Substitutions in a nanobody against DEHA2F13706p

The target is DEHA2F13706p, or possibly one domain of it: MGRKLISSGSTFEKEIGYSRAVVVGEMVFVSGTTGYDYTTMEISDNVIEQADQTIRNIENALVEAGSCLQDVVKVTYILPDASEFERCWPTLRKYFGNIKPAATMISAKLADISMKIEIEVIALKVH

The starting nanobody, numbered sequentially like the target, is: QVQLQESGGGLVQPGGSLRLSCAASGRTSGKLAMSWFRQAPGKEREFVATALYSGDNTFYADSVQGRFTVSRDNAKNTVYLQMNSLKPEDTAVYYCAIGPPFSPSYDAAYWGQGTQVTVSS

Structure prediction before any mutation:
Amino acid sequence: MGRKLISSGSTFEKEIGYSRAVVVGEMVFVSGTTGYDYTTMEISDNVIEQADQTIRNIENALVEAGSCLQDVVKVTYILPDASEFERCWPTLRKYFGNIKPAATMISAKLADISMKIEIEVIALKVH
Amino acid sequence: QVQLQESGGGLVQPGGSLRLSCAASGRTSGKLAMSWFRQAPGKEREFVATALYSGDNTFYADSVQGRFTVSRDNAKNTVYLQMNSLKPEDTAVYYCAIGPPFSPSYDAAYWGQGTQVTVSS
Repeated sequence: MGRKLISSGSTFEKEIGYSRAVVVGEMVFVSGTTGYDYTTMEISDNVIEQADQTIRNIENALVEAGSCLQDVVKVTYILPDASEFERCWPTLRKYFGNIKPAATMISAKLADISMKIEIEVIALKVH
Repeated sequence: QVQLQESGGGLVQPGGSLRLSCAASGRTSGKLAMSWFRQAPGKEREFVATALYSGDNTFYADSVQGRFTVSRDNAKNTVYLQMNSLKPEDTAVYYCAIGPPFSPSYDAAYWGQGTQVTVSS
């Protein structure tokens, strides 16, 4: 079974040894994603806005991998401040409310203090 | 548009030290990673060090770990690379870059023009 690496072209992919996403058969594994807007190169101070941007960034990676948000079967939310999770619920429901993937939320520090939420997904493509 | 200007390169003897600076100007909203890369003649550009926005999180290539220190001044939008115990293998053009940490596209990163570092006896 071959694998397809979805690359962002980032210099960090080579140095760290990771891919934006990995496709193996029907499965798509999207790397942990944060709320940077890659057109403006900014990140919001608001966790709700970060969650929204993060899921849009994930959707873009899924589309490049031949998938979509409807295909998501597992989601993991990582927030440095667990008390902020409830503020994100309306946004999470907007994207995942009808998809209802298996979910995990944990509280942990992220790579930079500006990051208030990181989201990781696994999708199963529909043929 | 963001512009990056490196400085501080030069000729130094093995075991010596240099300090590189890179100042960012233009629209630099300040929550980007600032990184150093280098390219020796005939080789691919390679990662050297990065300082994430908070400054608490730094990352180094194995080849420079313990000898180089990256730091940044967010008020001045400037990243520094303190290079100690320099070796001939460190000879390269050093580039600074800024962009979202772990960017999904290298096209989102801004790059400087580079500064030459030469380590020779």

Every structure and binding outcome here comes from prediction, and nothing has been measured.

The first candidate carries P100->R in CDR3, where the proline rests against the target's Y36, Y38 and M41. It scores below the starting nanobody, which remains the working design. The variant cannot be placed reliably on the target, so its contacts are unknown. A compact, nonpolar ring probably suits this patch of tyrosines and methionine better than a long, charged chain.

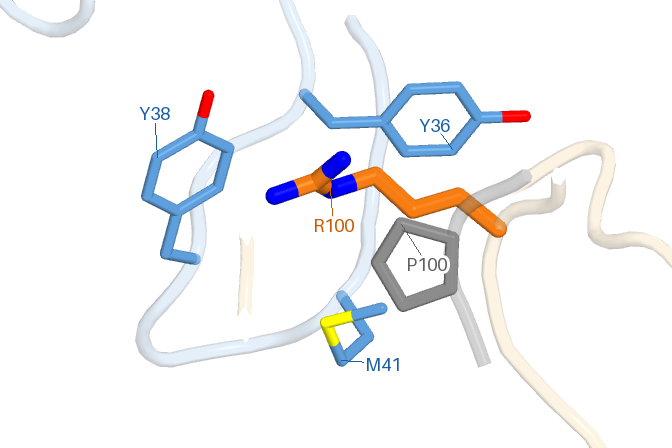
P100->R beside target Y36, Y38 and M41, with the old side chain in gray, the new one in orange and target residues in blue. Here and below, any dashes link polar atoms that lie close in one sampled model; only those that persist from model to model count as bonds in the text.

A109->V enlarges a CDR3 alanine that only grazes the target's M41. Predicted binding is essentially unchanged, and the substitution is not kept. Valine also just brushes the methionine, so its extra carbons seem to find little to cover. Elsewhere, a backbone hydrogen bond between binder Y106 and target S8 disappears.

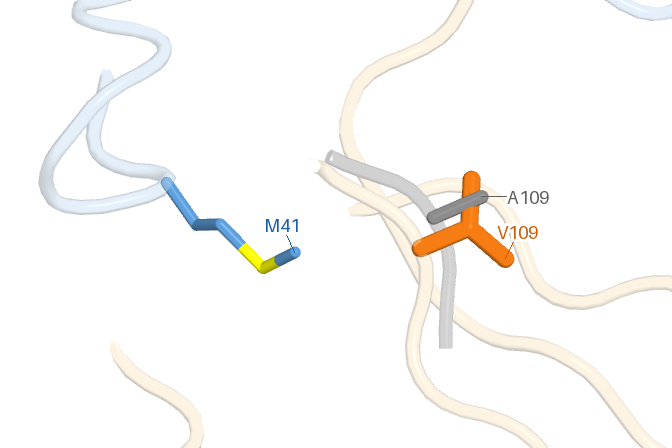
A109->V with target M41.

The next candidate is S29->H/F102->Y. In CDR1, S29 lies against target E42, while F102 in CDR3 contacts the target's helical residues F12 and I16. The pair comes out behind in the prediction, with no dependable binding geometry. Tyrosine may bring a hydroxyl into a nonpolar spot, but its effect cannot be separated from that of the histidine.

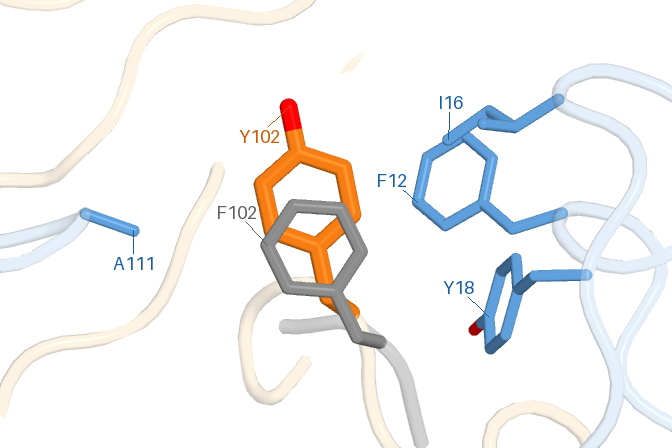
F102->Y among target F12, I16, Y18 and A111.

Y53->N changes a CDR2 residue whose backbone hydrogen-bonds to target D112. It scores about level with the working design and is set aside. Asparagine preserves that bond, which needs no particular side chain. Nearby, binder S54 loses its hydrogen bonds to D112 and binder L52 leaves target A111, while binder P101 gains contact with D112. These shifts may roughly offset each other.

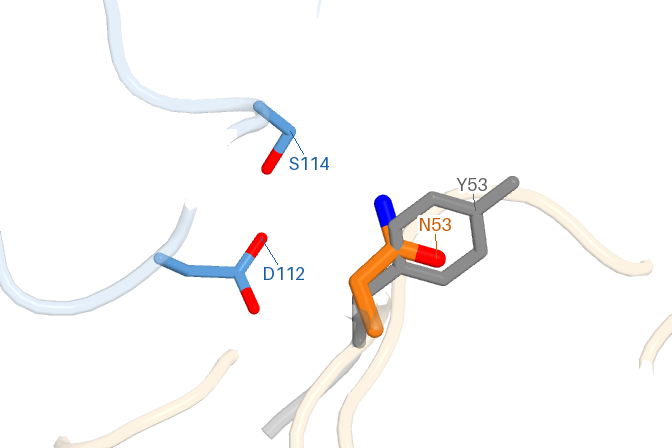
Y53->N near target D112 and S114.

Y53->K puts a positive charge on the same binder residue, whose backbone is bonded to the target's acidic D112. The result is a predicted loss, and the model finds no trustworthy placement to explain it. A neighboring opposite charge is evidently no guarantee of a useful salt bridge.

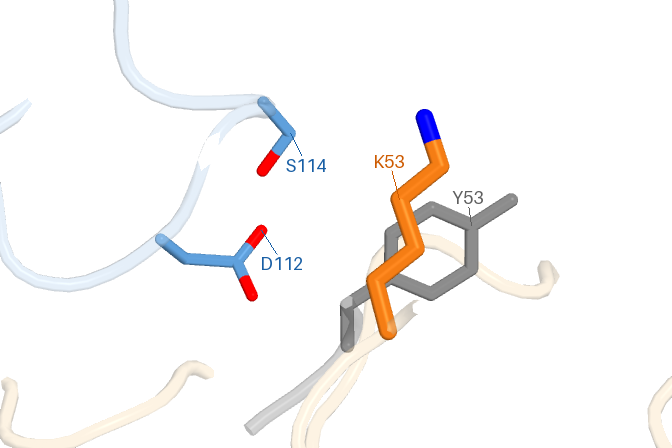
Y53->K near target D112 and S114.

S29->R replaces the CDR1 serine that touches target E42. The prediction shows no clear gain or loss, so serine stays. Arginine keeps the contact and adds a salt bridge to E42, while the backbone bond from binder Y106 to target S8 is lost. The bridge may be worth little, since pairing charges costs them some hydration and restrains a flexible side chain.

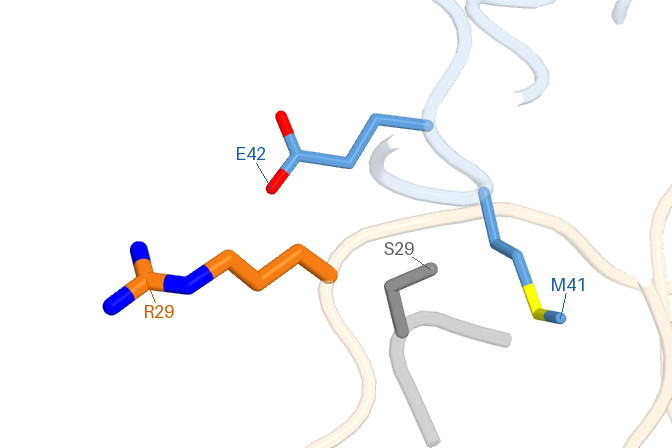
S29->R beside target M41 and E42.

Also in CDR1, L32->T alters a leucine that leans on the target's M41. Predicted binding is reduced, and the arrangement of the complex becomes uncertain. Threonine is shorter and more polar, so it probably covers the methionine less well.

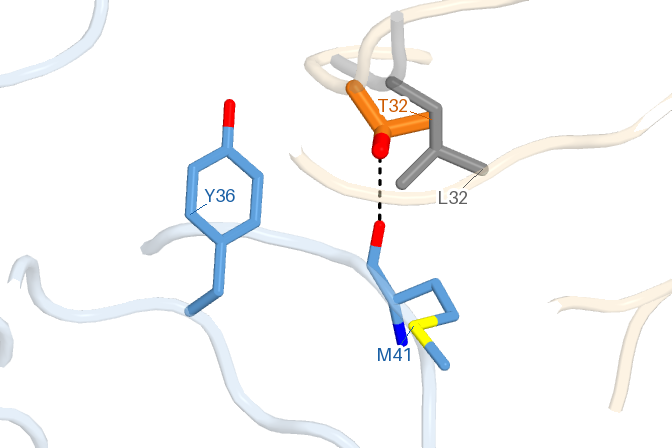
L32->T with target Y36 and M41.

P104->I replaces a CDR3 proline that contacts target R20 and Y38 and hydrogen-bonds through its backbone to target S8. This candidate comes out ahead in the prediction and becomes the working design. Isoleucine has different partners: its backbone bonds to target T11, and its side chain lies against target F12. Binder F102 gains a backbone bond to target S10 and binder S103 a hydrogen bond to target Y38, while bonds from binder S54 to target D112 and from binder Y106 to target S8 drop out. Proline restricts the backbone and has no amide hydrogen to donate, so replacing it plausibly lets the loop settle against the target's helix, with a nonpolar side chain to meet F12.

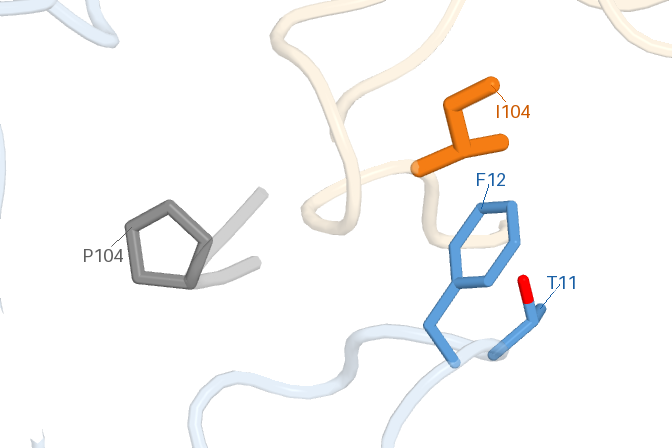
P104->I beside target T11 and F12, with the old binder laid onto the new pose.

S35->Q lengthens a CDR1 serine that scarcely reaches target F12. It scores below the new working design. Glutamine does contact F12 and hydrogen-bonds to target T11, but binder I104 loses one of its backbone bonds to that threonine. The longer side chain may compete with CDR3 for the same site, so new contacts need weighing against those they displace.

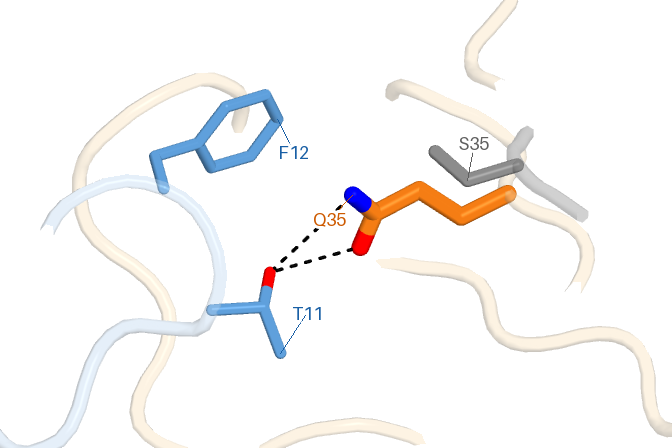
S35->Q with target T11 and F12.

S103->R/Y110->N changes two CDR3 residues, a serine hydrogen-bonded to target Y38 and a tyrosine resting on target M41. Predicted binding is improved, and both substitutions join the working design. Arginine maintains the hydrogen bond and packing with Y38, despite lying near the like-charged target R20, while asparagine hardly meets M41. The backbone of binder I104 gains a bond to target S10, and framework W111 now touches target T11. The loop may be better seated overall, though neither substitution can be credited alone.

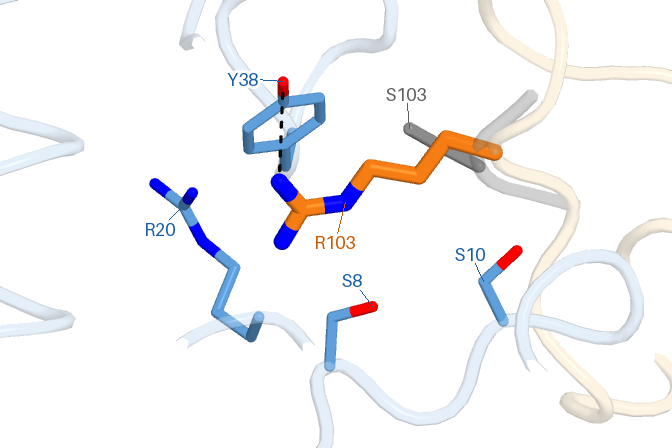
S103->R among target S8, S10, R20 and Y38.

Y53->F removes just the hydroxyl from the CDR2 tyrosine, whose contact is still the backbone bond to target D112. A large predicted loss follows, with no reliable model of the complex. The hydroxyl might support the loop's shape or its hydration, but the contacts do not explain the result.

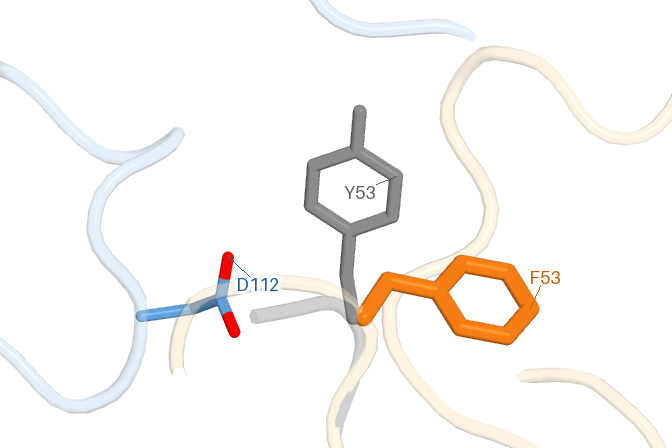
Y53->F near target D112, with the variant laid onto the earlier design's pose.

G30->Y puts a large ring on a CDR1 glycine that has no consistent contact with the target. The candidate scores above the working design and takes its place. Tyrosine makes no lasting contact either. Instead, binder R27 now hydrogen-bonds to the backbone of target T40 and M41 and lies against that methionine. The benefit looks indirect: replacing a flexible glycine may favor a loop shape that brings R27 to the target.

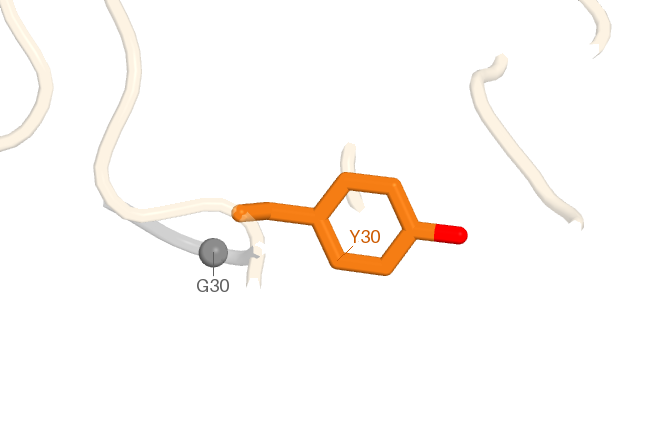
G30->Y, with no target residue close enough to be drawn.

L52->V/F102->G trims two nonpolar binder residues, the CDR2 leucine touching target A111 and the CDR3 phenylalanine touching target F12 and I16. This candidate falls behind in the prediction. Valine contacts target D112 instead, and glycine retains the backbone bonds to target S10 and Y18 but none of the ring's packing. Framework F37 also loses target F12, and binder I104 its bond to S10. Reduced nonpolar contact is a likely cause, though each substitution's share is unknown.

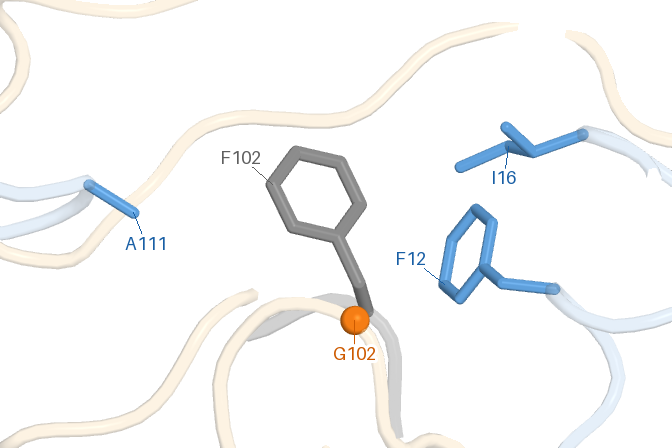
F102->G with target F12, I16 and A111.

Y53->W places a larger ring on the binder residue whose backbone bonds to target D112. Predicted binding is reduced. Tryptophan keeps the bond and adds contacts with target I113 and S114, but binder R27 loses its hold on target T40 and M41. Accommodating the ring may disturb CDR1, at a cost greater than the local benefit.

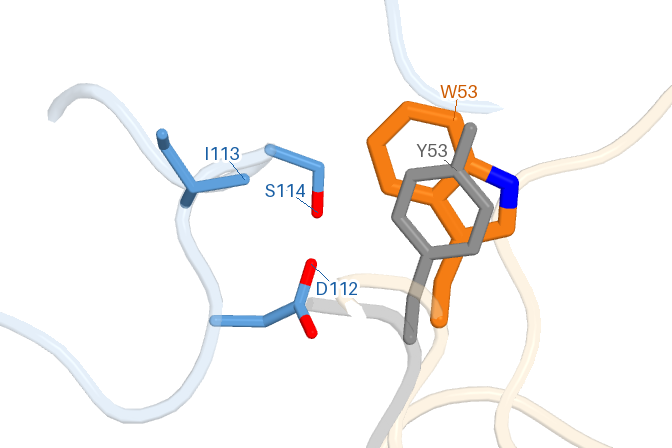
Y53->W beside target D112, I113 and S114.

S54->N changes a CDR2 serine that, in the current working design, bonds to target D112 through both backbone and side chain, and also to the backbone of target I113. The two designs score about the same, and serine is retained. Asparagine keeps only its backbone bond to D112, which suggests that the serine's hydroxyl bonds add little over bonding to water.

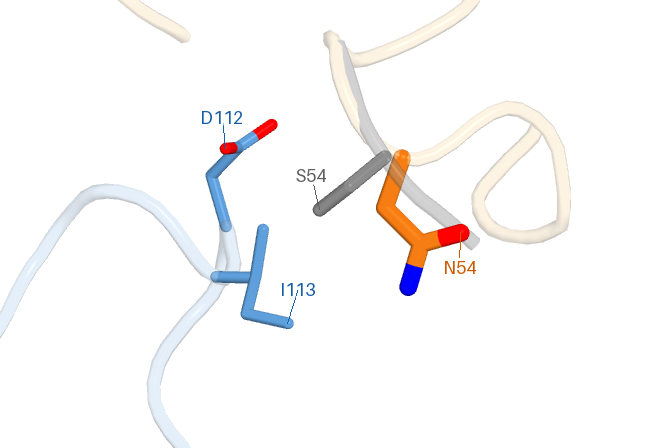
S54->N with target D112 and I113.

K31->L/S54->R replaces that serine together with a CDR1 lysine. The lysine forms a salt bridge with target D45, lies along target I43 and S114, and bonds through its backbone to target Y36. The candidate scores far below the working design and has no credible placement. Leucine cannot supply the salt bridge, and arginine may crowd the serine's site, so either or both could be responsible.

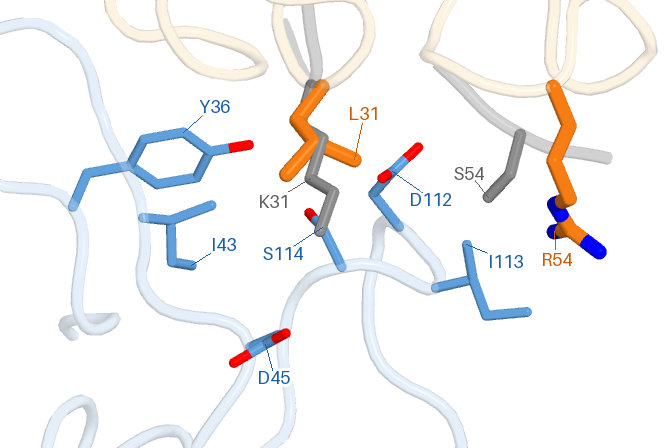
K31->L/S54->R among target Y36, I43, D45, D112, I113 and S114.

P101->E puts an acid in place of a CDR3 proline nestled against target Y36 and M115. It brings a predicted loss. Glutamate still touches M115 but no longer Y36. A flexible, charged chain is probably a poor substitute for a ring that both shapes the loop and fits against an aromatic residue.

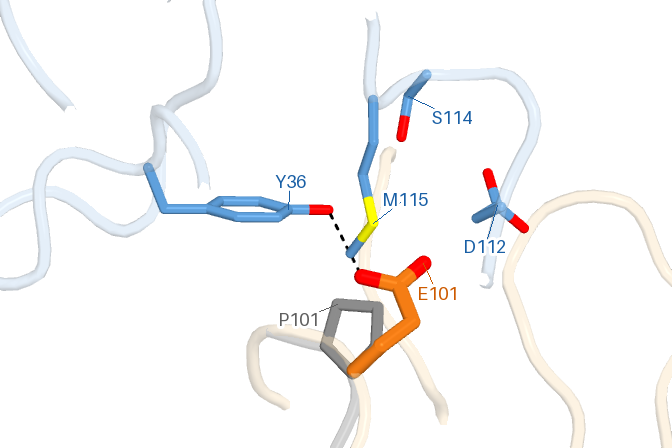
P101->E near target Y36, D112, S114 and M115.

Y53->K/F102->L changes the binder tyrosine whose backbone bonds to target D112 and the phenylalanine spanning target F12 and I16. It comes out far behind in the prediction. Both positions keep their backbone bonds and lysine touches target I113, but leucine reaches only F12. Binder K31 and P101 gain contacts, while binder R27, L32 and L52 lose links to target M41, Y36 and A111, respectively. Losing I16 may matter, but Y53->K alone is unfavorable in the starting nanobody, so the loss cannot be assigned to leucine.

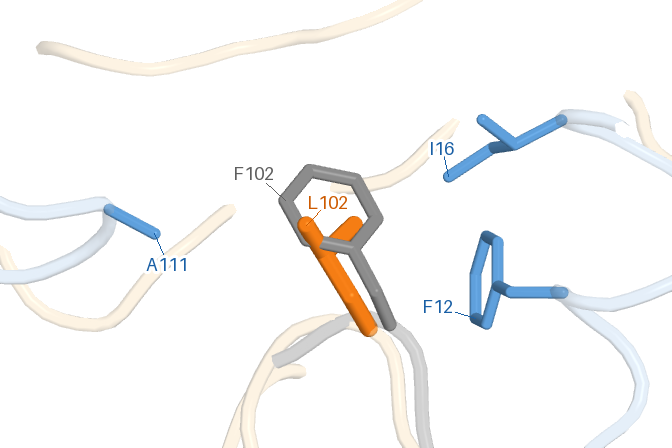
F102->L with target F12, I16 and A111.

The best design overall carries G30->Y/S103->R/P104->I/Y110->N. It scores far above the starting nanobody, and its interface is predicted with moderate confidence.

Its sequence is: QVQLQESGGGLVQPGGSLRLSCAASGRTSYKLAMSWFRQAPGKEREFVATALYSGDNTFYADSVQGRFTVSRDNAKNTVYLQMNSLKPEDTAVYYCAIGPPFRISYDAANWGQGTQVTVSS

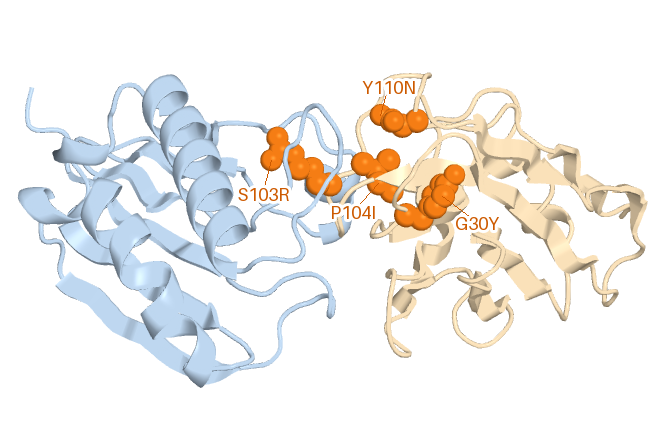
The whole final complex, with the target in pale blue, the binder in pale orange and the side chains that differ from the start as orange spheres.

Against this target, the predictions favor a binder that covers two largely nonpolar patches. At the target helix bearing T11, F12 and I16, they favor phenylalanine at binder position 102 and isoleucine over proline at 104, each combining packing with backbone hydrogen bonds, supported by framework F37, F47 and W111. At the target's Y36, Y38 and M41, they favor the binder's compact prolines at 100 and 101 and its leucine at 32. Binder R103 and N110 are favored as a pair, and tyrosine at 30 appears to help by positioning R27.

Around these patches, binder R27, K31 and E44 form modelled salt bridges with target E42, D45 and K14, respectively, although none is tested alone. CDR2 meets target D112 largely through its backbone. There the predictions favor uncharged side chains bearing a polar oxygen: tyrosine or asparagine at 53, and serine or asparagine at 54. They disfavor lysine, phenylalanine or tryptophan at 53, the charged replacements tried at 100 and 101, trimming the nonpolar side chains that cover the patches, and added bulk, as at 35, that makes new contacts at the expense of existing ones.